# Reshaping a nanobody against a Fido domain protein

The surface this nanobody covered combined a hydrophobic patch, several arginines and the exposed backbone of nearby loops. It belongs to a Fido domain-containing protein from the TACK group of archaea, and the sequence used may be one domain of it.

Target: MPEIIYPSVDELIETNRRVLREISVKRADRHRVLSRPKLEAATQKMRAEEGDLYDKAAVLLTELVRGHAFASGVRRTAYVATVSFLRTNDEHPSVAHDPRILTGIREGFYTVEETKDWLRGNAVRQFTRT

Starting nanobody: QVQLQESGGGLVQPGGSLRLSCIASGRTSSIWIMGWFRQVPGKERTFVSGIESILDSPYYVNSVKGRFTISRDRAKNTVYLQMNSLKPEDTAVYYCAAYDDDEEDWYWGQGTQVTVSS

All structures and effects came from comparing computer predictions of the interface, with nothing measured. Residues are numbered sequentially along each chain, without an antibody scheme.

At the start, the binder's CDR1 loop placed Trp32 against target Arg76, Tyr79, Pro99 and Leu102. CDR2 reached from the helices to the loop around target His97, while CDR3 paired acidic side chains with arginines. Each candidate was made from the best design so far, called the baseline.

## I31A+L55G

I31A+L55G was predicted to leave the binder holding the target far less tightly. Binder Ile31 in CDR1 had no steady contact, whereas Leu55 in CDR2 had rested on target Val80 and Val83. The candidate could not be placed reliably. Glycine removes hydrophobic bulk and loosens a loop, a plausible cause, though neither substitution was tried alone.

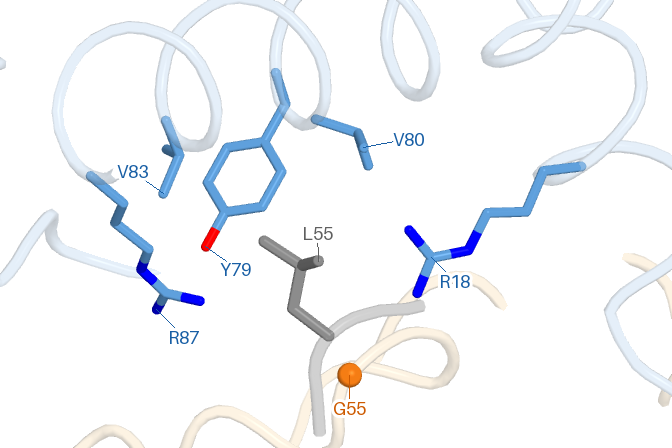
L55G laid onto the earlier pose near target Val80 and Val83, with the old side chain gray, the new residue orange and target residues blue. Each close-up shows one of several predicted models, with close polar atoms joined by dashes; only those that persist from model to model count as bonds in the text.

## S30P+Y99W

The computed consequence of S30P+Y99W was stronger binding, and the pair entered the baseline. In CDR3, the larger Trp99 kept tyrosine's contact with target Pro99 and added Arg100. In CDR1, Pro30 grazed target Glu22 and Ile23, where serine had made no steady contact.

Binder Asp105 gained a salt bridge to target Arg100, and binder Arg27 a hydrogen bond to the target's Ser24 backbone, while binder Asp101 lost both its salt bridges. Broader aromatic packing or a stiffer CDR1 could each have helped.

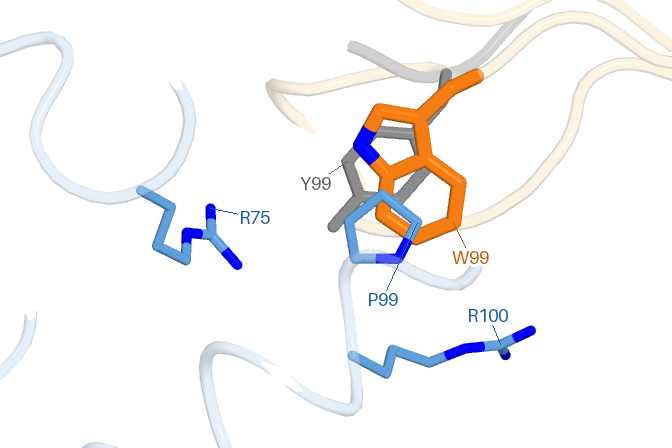
Y99W with target Arg75, Pro99 and Arg100.

## Y59V+E104Y

Next came Y59V+E104Y, and the prediction was reduced binding. In CDR2, Tyr59 had lain along target Ser94 through His97, but valine reached only Ser94. In CDR3, Tyr104 gave up glutamate's salt bridge to target Arg75, although it still touched that residue and hydrogen-bonded to the target's Pro99 backbone. Either loss may have mattered.

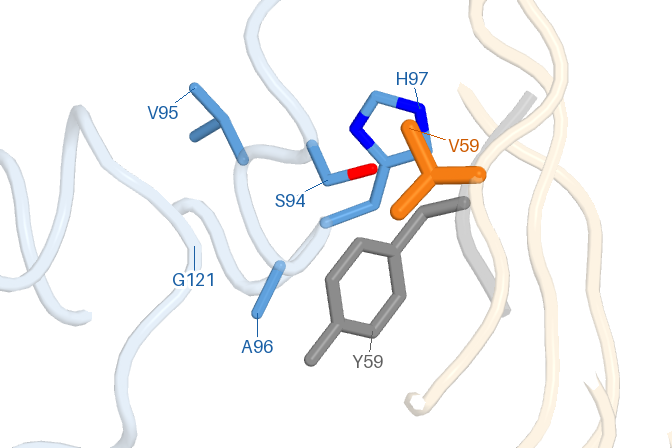
Y59V beside the target loop from Ser94 to His97.

## I54V+D105V

I54V+D105V left modelled binding about as tight as before, and was not kept. In CDR2, the shorter Val54 retained target Arg18, Val19 and Val80 but lost Glu22 and Ile23. In CDR3, Val105 gave up the salt bridge to target Arg100. New contacts, including binder Trp32 with target Leu102, may have compensated.

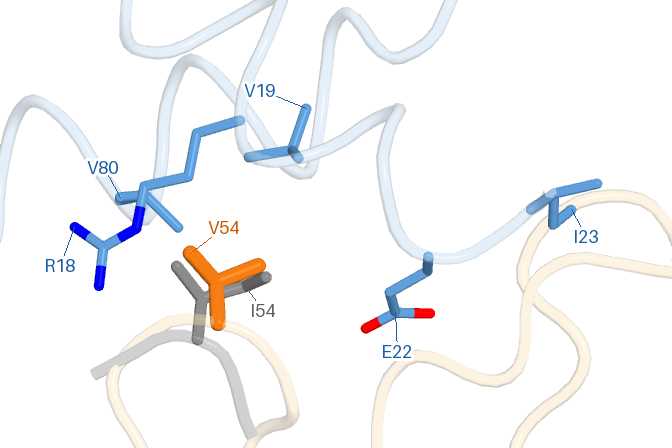
I54V among target Arg18, Val19, Glu22, Ile23 and Val80.

## E52S+I54K

The predicted result of E52S+I54K was greatly weakened binding. The nanobody adopted a different pose, in which Ser52 lacked glutamate's contact with target Tyr79, and Lys54 formed a salt bridge with target Glu107. Lysine's charge probably suited the hydrophobic site around target Val19 and Val80 poorly, but its share of the loss is unknown.

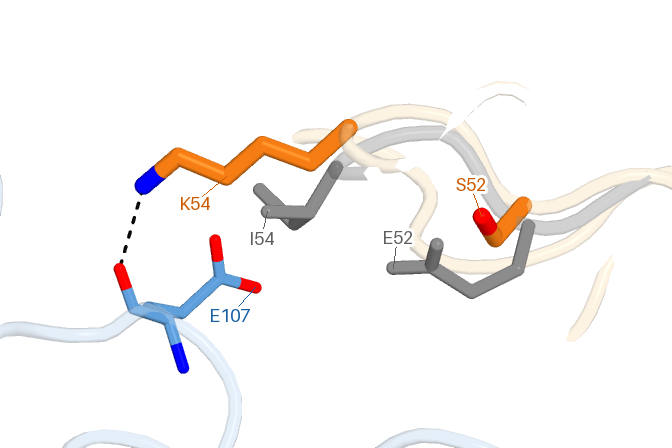
I54K and E52S with target Glu107, the old binder laid onto the new pose.

## P30A+E52R

For P30A+E52R, the prediction was much poorer binding. Binder Pro30 had only brushed the target, while Glu52 had leaned on target Tyr79. No dependable pose emerged. A long, positive arginine may fit badly near target Arg87, although losing proline could also have contributed.

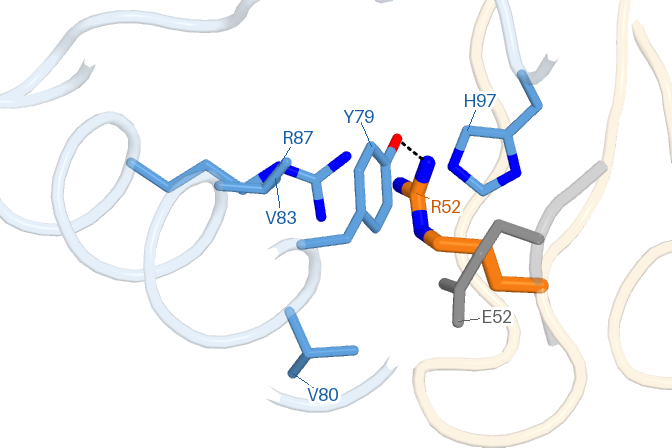
E52R near target Tyr79, Arg87 and His97.

## S57L

With S57L, the binder was expected to hold on about as tightly, so the baseline stood. In CDR2, Ser57 had hydrogen-bonded to target Arg87 and, through its backbone, to His97. Leucine instead lay against Arg87, apparently a fair exchange of polar bonds for packing.

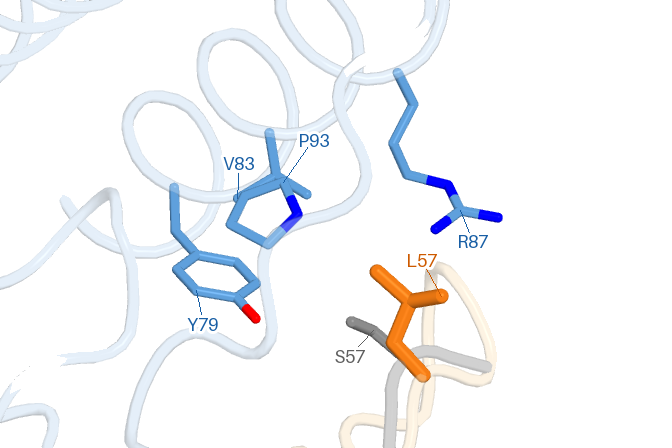
S57L with target Tyr79, Val83, Arg87 and Pro93.

## W32F

The modelled consequence of W32F was far weaker binding. Binder Trp32 had spanned target Ile23, Arg76, Tyr79 and Pro99, and the phenylalanine version could not be positioned with confidence. An aromatic ring alone seemed insufficient, perhaps because only the larger indole bridged these separate stretches of the target.

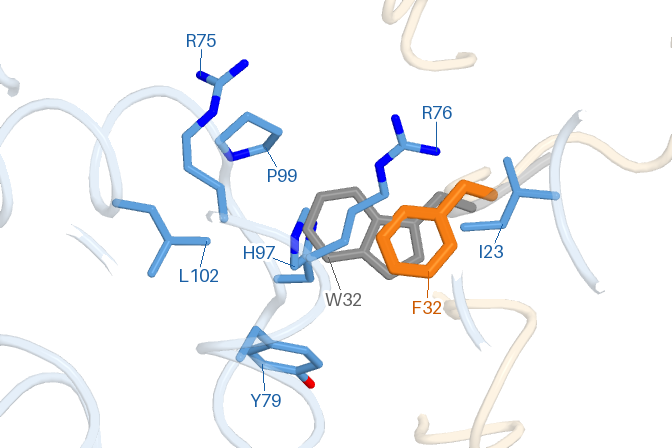
W32F amid target Ile23, Arg76, Tyr79 and Pro99.

## W32E+P58N

W32E+P58N followed, and predicted binding fell sharply. No reliable pose remained to inspect. Binder Pro58 in CDR2 had only skimmed target Ser94 and His97. Given the W32F result, replacing the broad Trp32 ring with a charged side chain was the likelier cause.

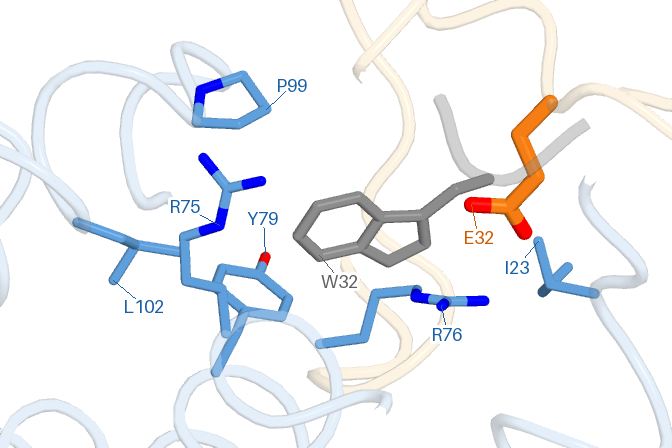
W32E laid onto the earlier pose near target Arg76, Tyr79 and Pro99.

## Y59E

Y59E was computed to leave the binder less tightly bound. Binder Glu59 still touched target Ser94, Val95 and His97 and added a hydrogen bond to the Val95 backbone, but lost Ala96. That bond apparently could not replace a flat ring lying along the loop.

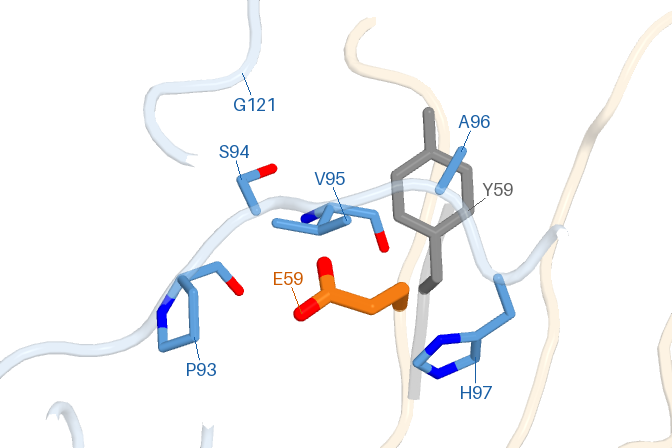
Y59E beside target Ser94, Val95, Ala96 and His97.

## S29E+S53T

The expected effect of S29E+S53T was roughly preserved binding, and neither substitution was carried forward. In CDR1, Glu29 exchanged serine's hydrogen bond to the target's Ser24 backbone for glancing contact with Ser24 and Val25. In CDR2, Thr53 grazed target Ile23 just as serine had. Both positions looked peripheral.

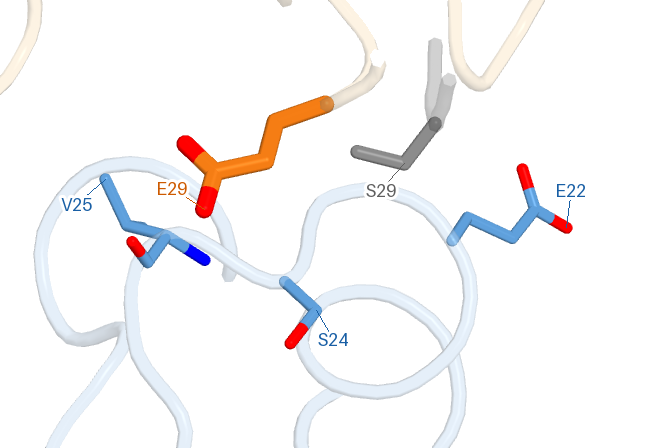
S29E near target Glu22, Ser24 and Val25.

## E52T

For E52T, the computed verdict was greatly reduced binding. Binder Thr52 touched target His97 instead of Tyr79, and nearby Ile54 lost both its packing and its backbone hydrogen bond with target Arg18. A short, branched, neutral residue may have altered how CDR2 sat.

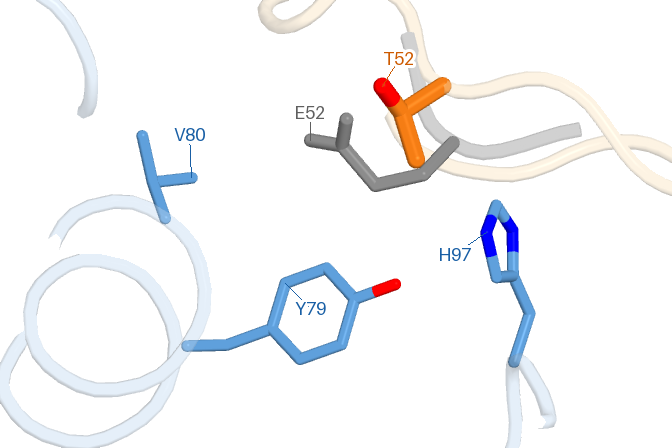
E52T with target Tyr79, Val80 and His97.

## I33V+P58I

I33V+P58I left predicted binding about the same, and the baseline stayed. In CDR1, Val33 kept target His97 but lost Pro99, while the backbone of binder Ile58 turned a faint contact with target Ser94 into a hydrogen bond. CDR3 also exchanged salt bridges, and the gains and losses seemed to cancel.

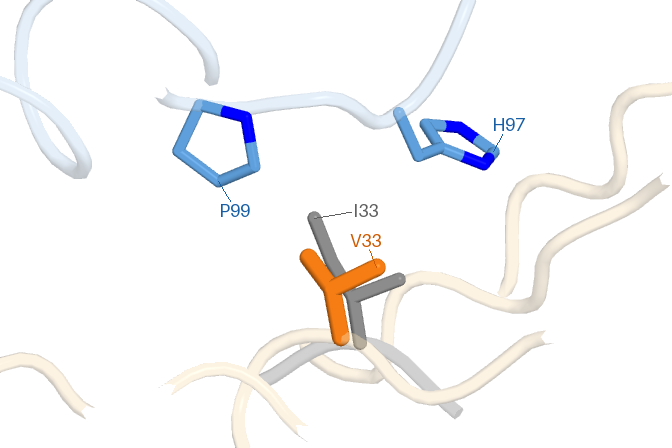
I33V beside target His97 and Pro99.

## Y59K

The predicted consequence of Y59K was much weaker binding. With lysine replacing the binder ring that had covered target Ser94 through His97, no trustworthy pose was found. The drop exceeded that with glutamate, suggesting that positive charge added a penalty on this arginine-rich surface.

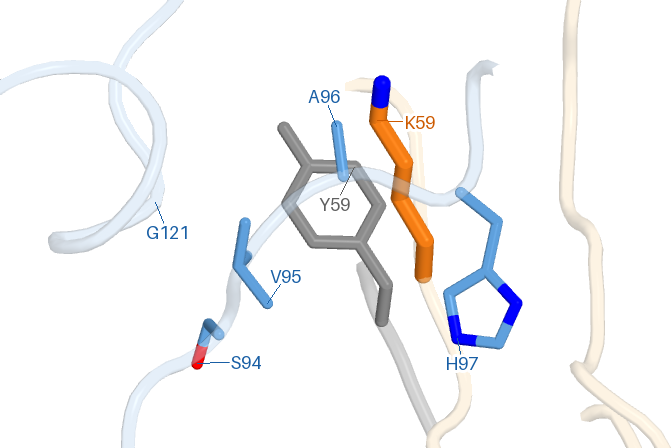
Y59K with target Ser94 through His97 and Gly121.

## E52D

When E52D was tried, the prediction was enhanced binding, and it joined the baseline. Binder Asp52 kept the packing on target Tyr79, added a hydrogen bond to it and touched His97. Binder Leu55 also reached Tyr79, though Ile54 lost packing on target Arg18 and Glu22. Being one methylene shorter, aspartate probably positioned the same charge better.

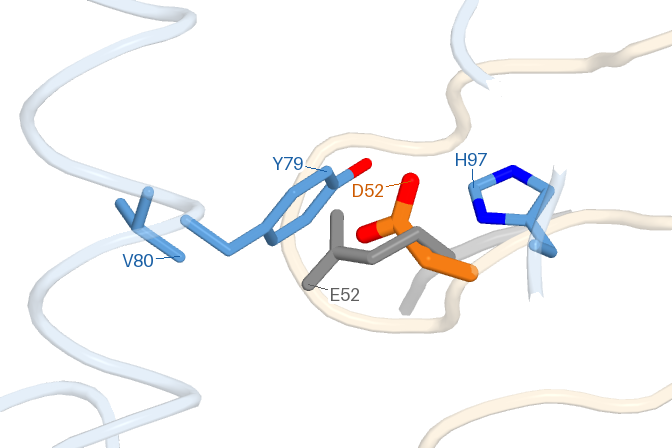
E52D with target Tyr79, Val80 and His97.

## I54V

On this baseline, I54V was predicted to leave the binder far less tightly bound. Binder Val54 kept the backbone hydrogen bond to target Arg18 and the packing on Val19, Ile23 and Val80, so its contacts did not explain the drop. Valine had been tolerated alongside D105V with Glu52 present, suggesting that its effect depended on the surrounding sequence.

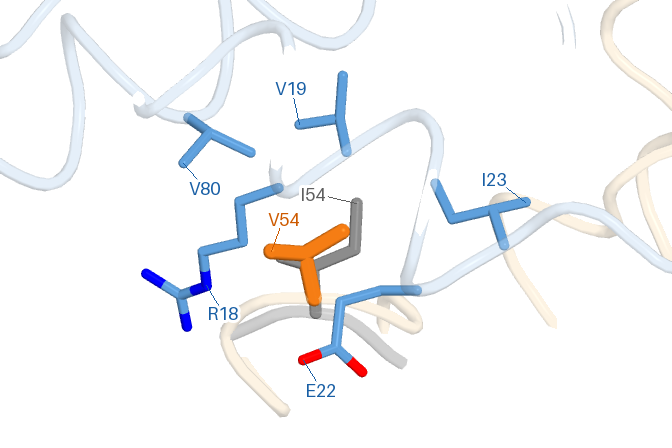
I54V with target Arg18, Val19, Ile23 and Val80.

## The design with S30P+E52D+Y99W

The best design carried S30P+E52D+Y99W. Its modelled interface was confident, and its predicted binding was far better than at the start.

Final nanobody: QVQLQESGGGLVQPGGSLRLSCIASGRTSPIWIMGWFRQVPGKERTFVSGIDSILDSPYYVNSVKGRFTISRDRAKNTVYLQMNSLKPEDTAVYYCAAWDDDEEDWYWGQGTQVTVSS

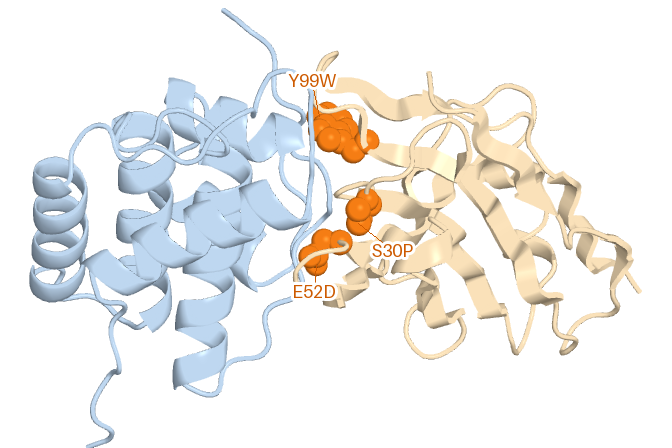
The final complex, with the target pale blue, the binder pale orange and side chains that differ from the start as orange spheres.

## What this target wants from a binder

The predictions favored large aromatic side chains: binder Trp32 across target Arg76, Tyr79 and Pro99, and binder Tyr59 along the loop from target Ser94. Binder position 52 did best with a short acid hydrogen-bonded to target Tyr79, while the hydrophobic Ile54 and Leu55 covered target Val19, Ile23, Val80 and Val83.

Binder Pro30 and Trp99 were favored as a pair. Binder Glu104 and Asp105 complemented target Arg75 and Arg100, though neither salt bridge was shown to be essential.

The predictions argued against shrinking binder Trp32, removing the ring at 59, losing the acid at 52 or trimming Ile54 in the final design. Every candidate with a positive charge at 52, 54 or 59, or glycine at 55, also fared badly, although most carried a second substitution. Binder positions 29, 33, 53, 57 and 58 tolerated the substitutions tried and appeared to offer the most freedom.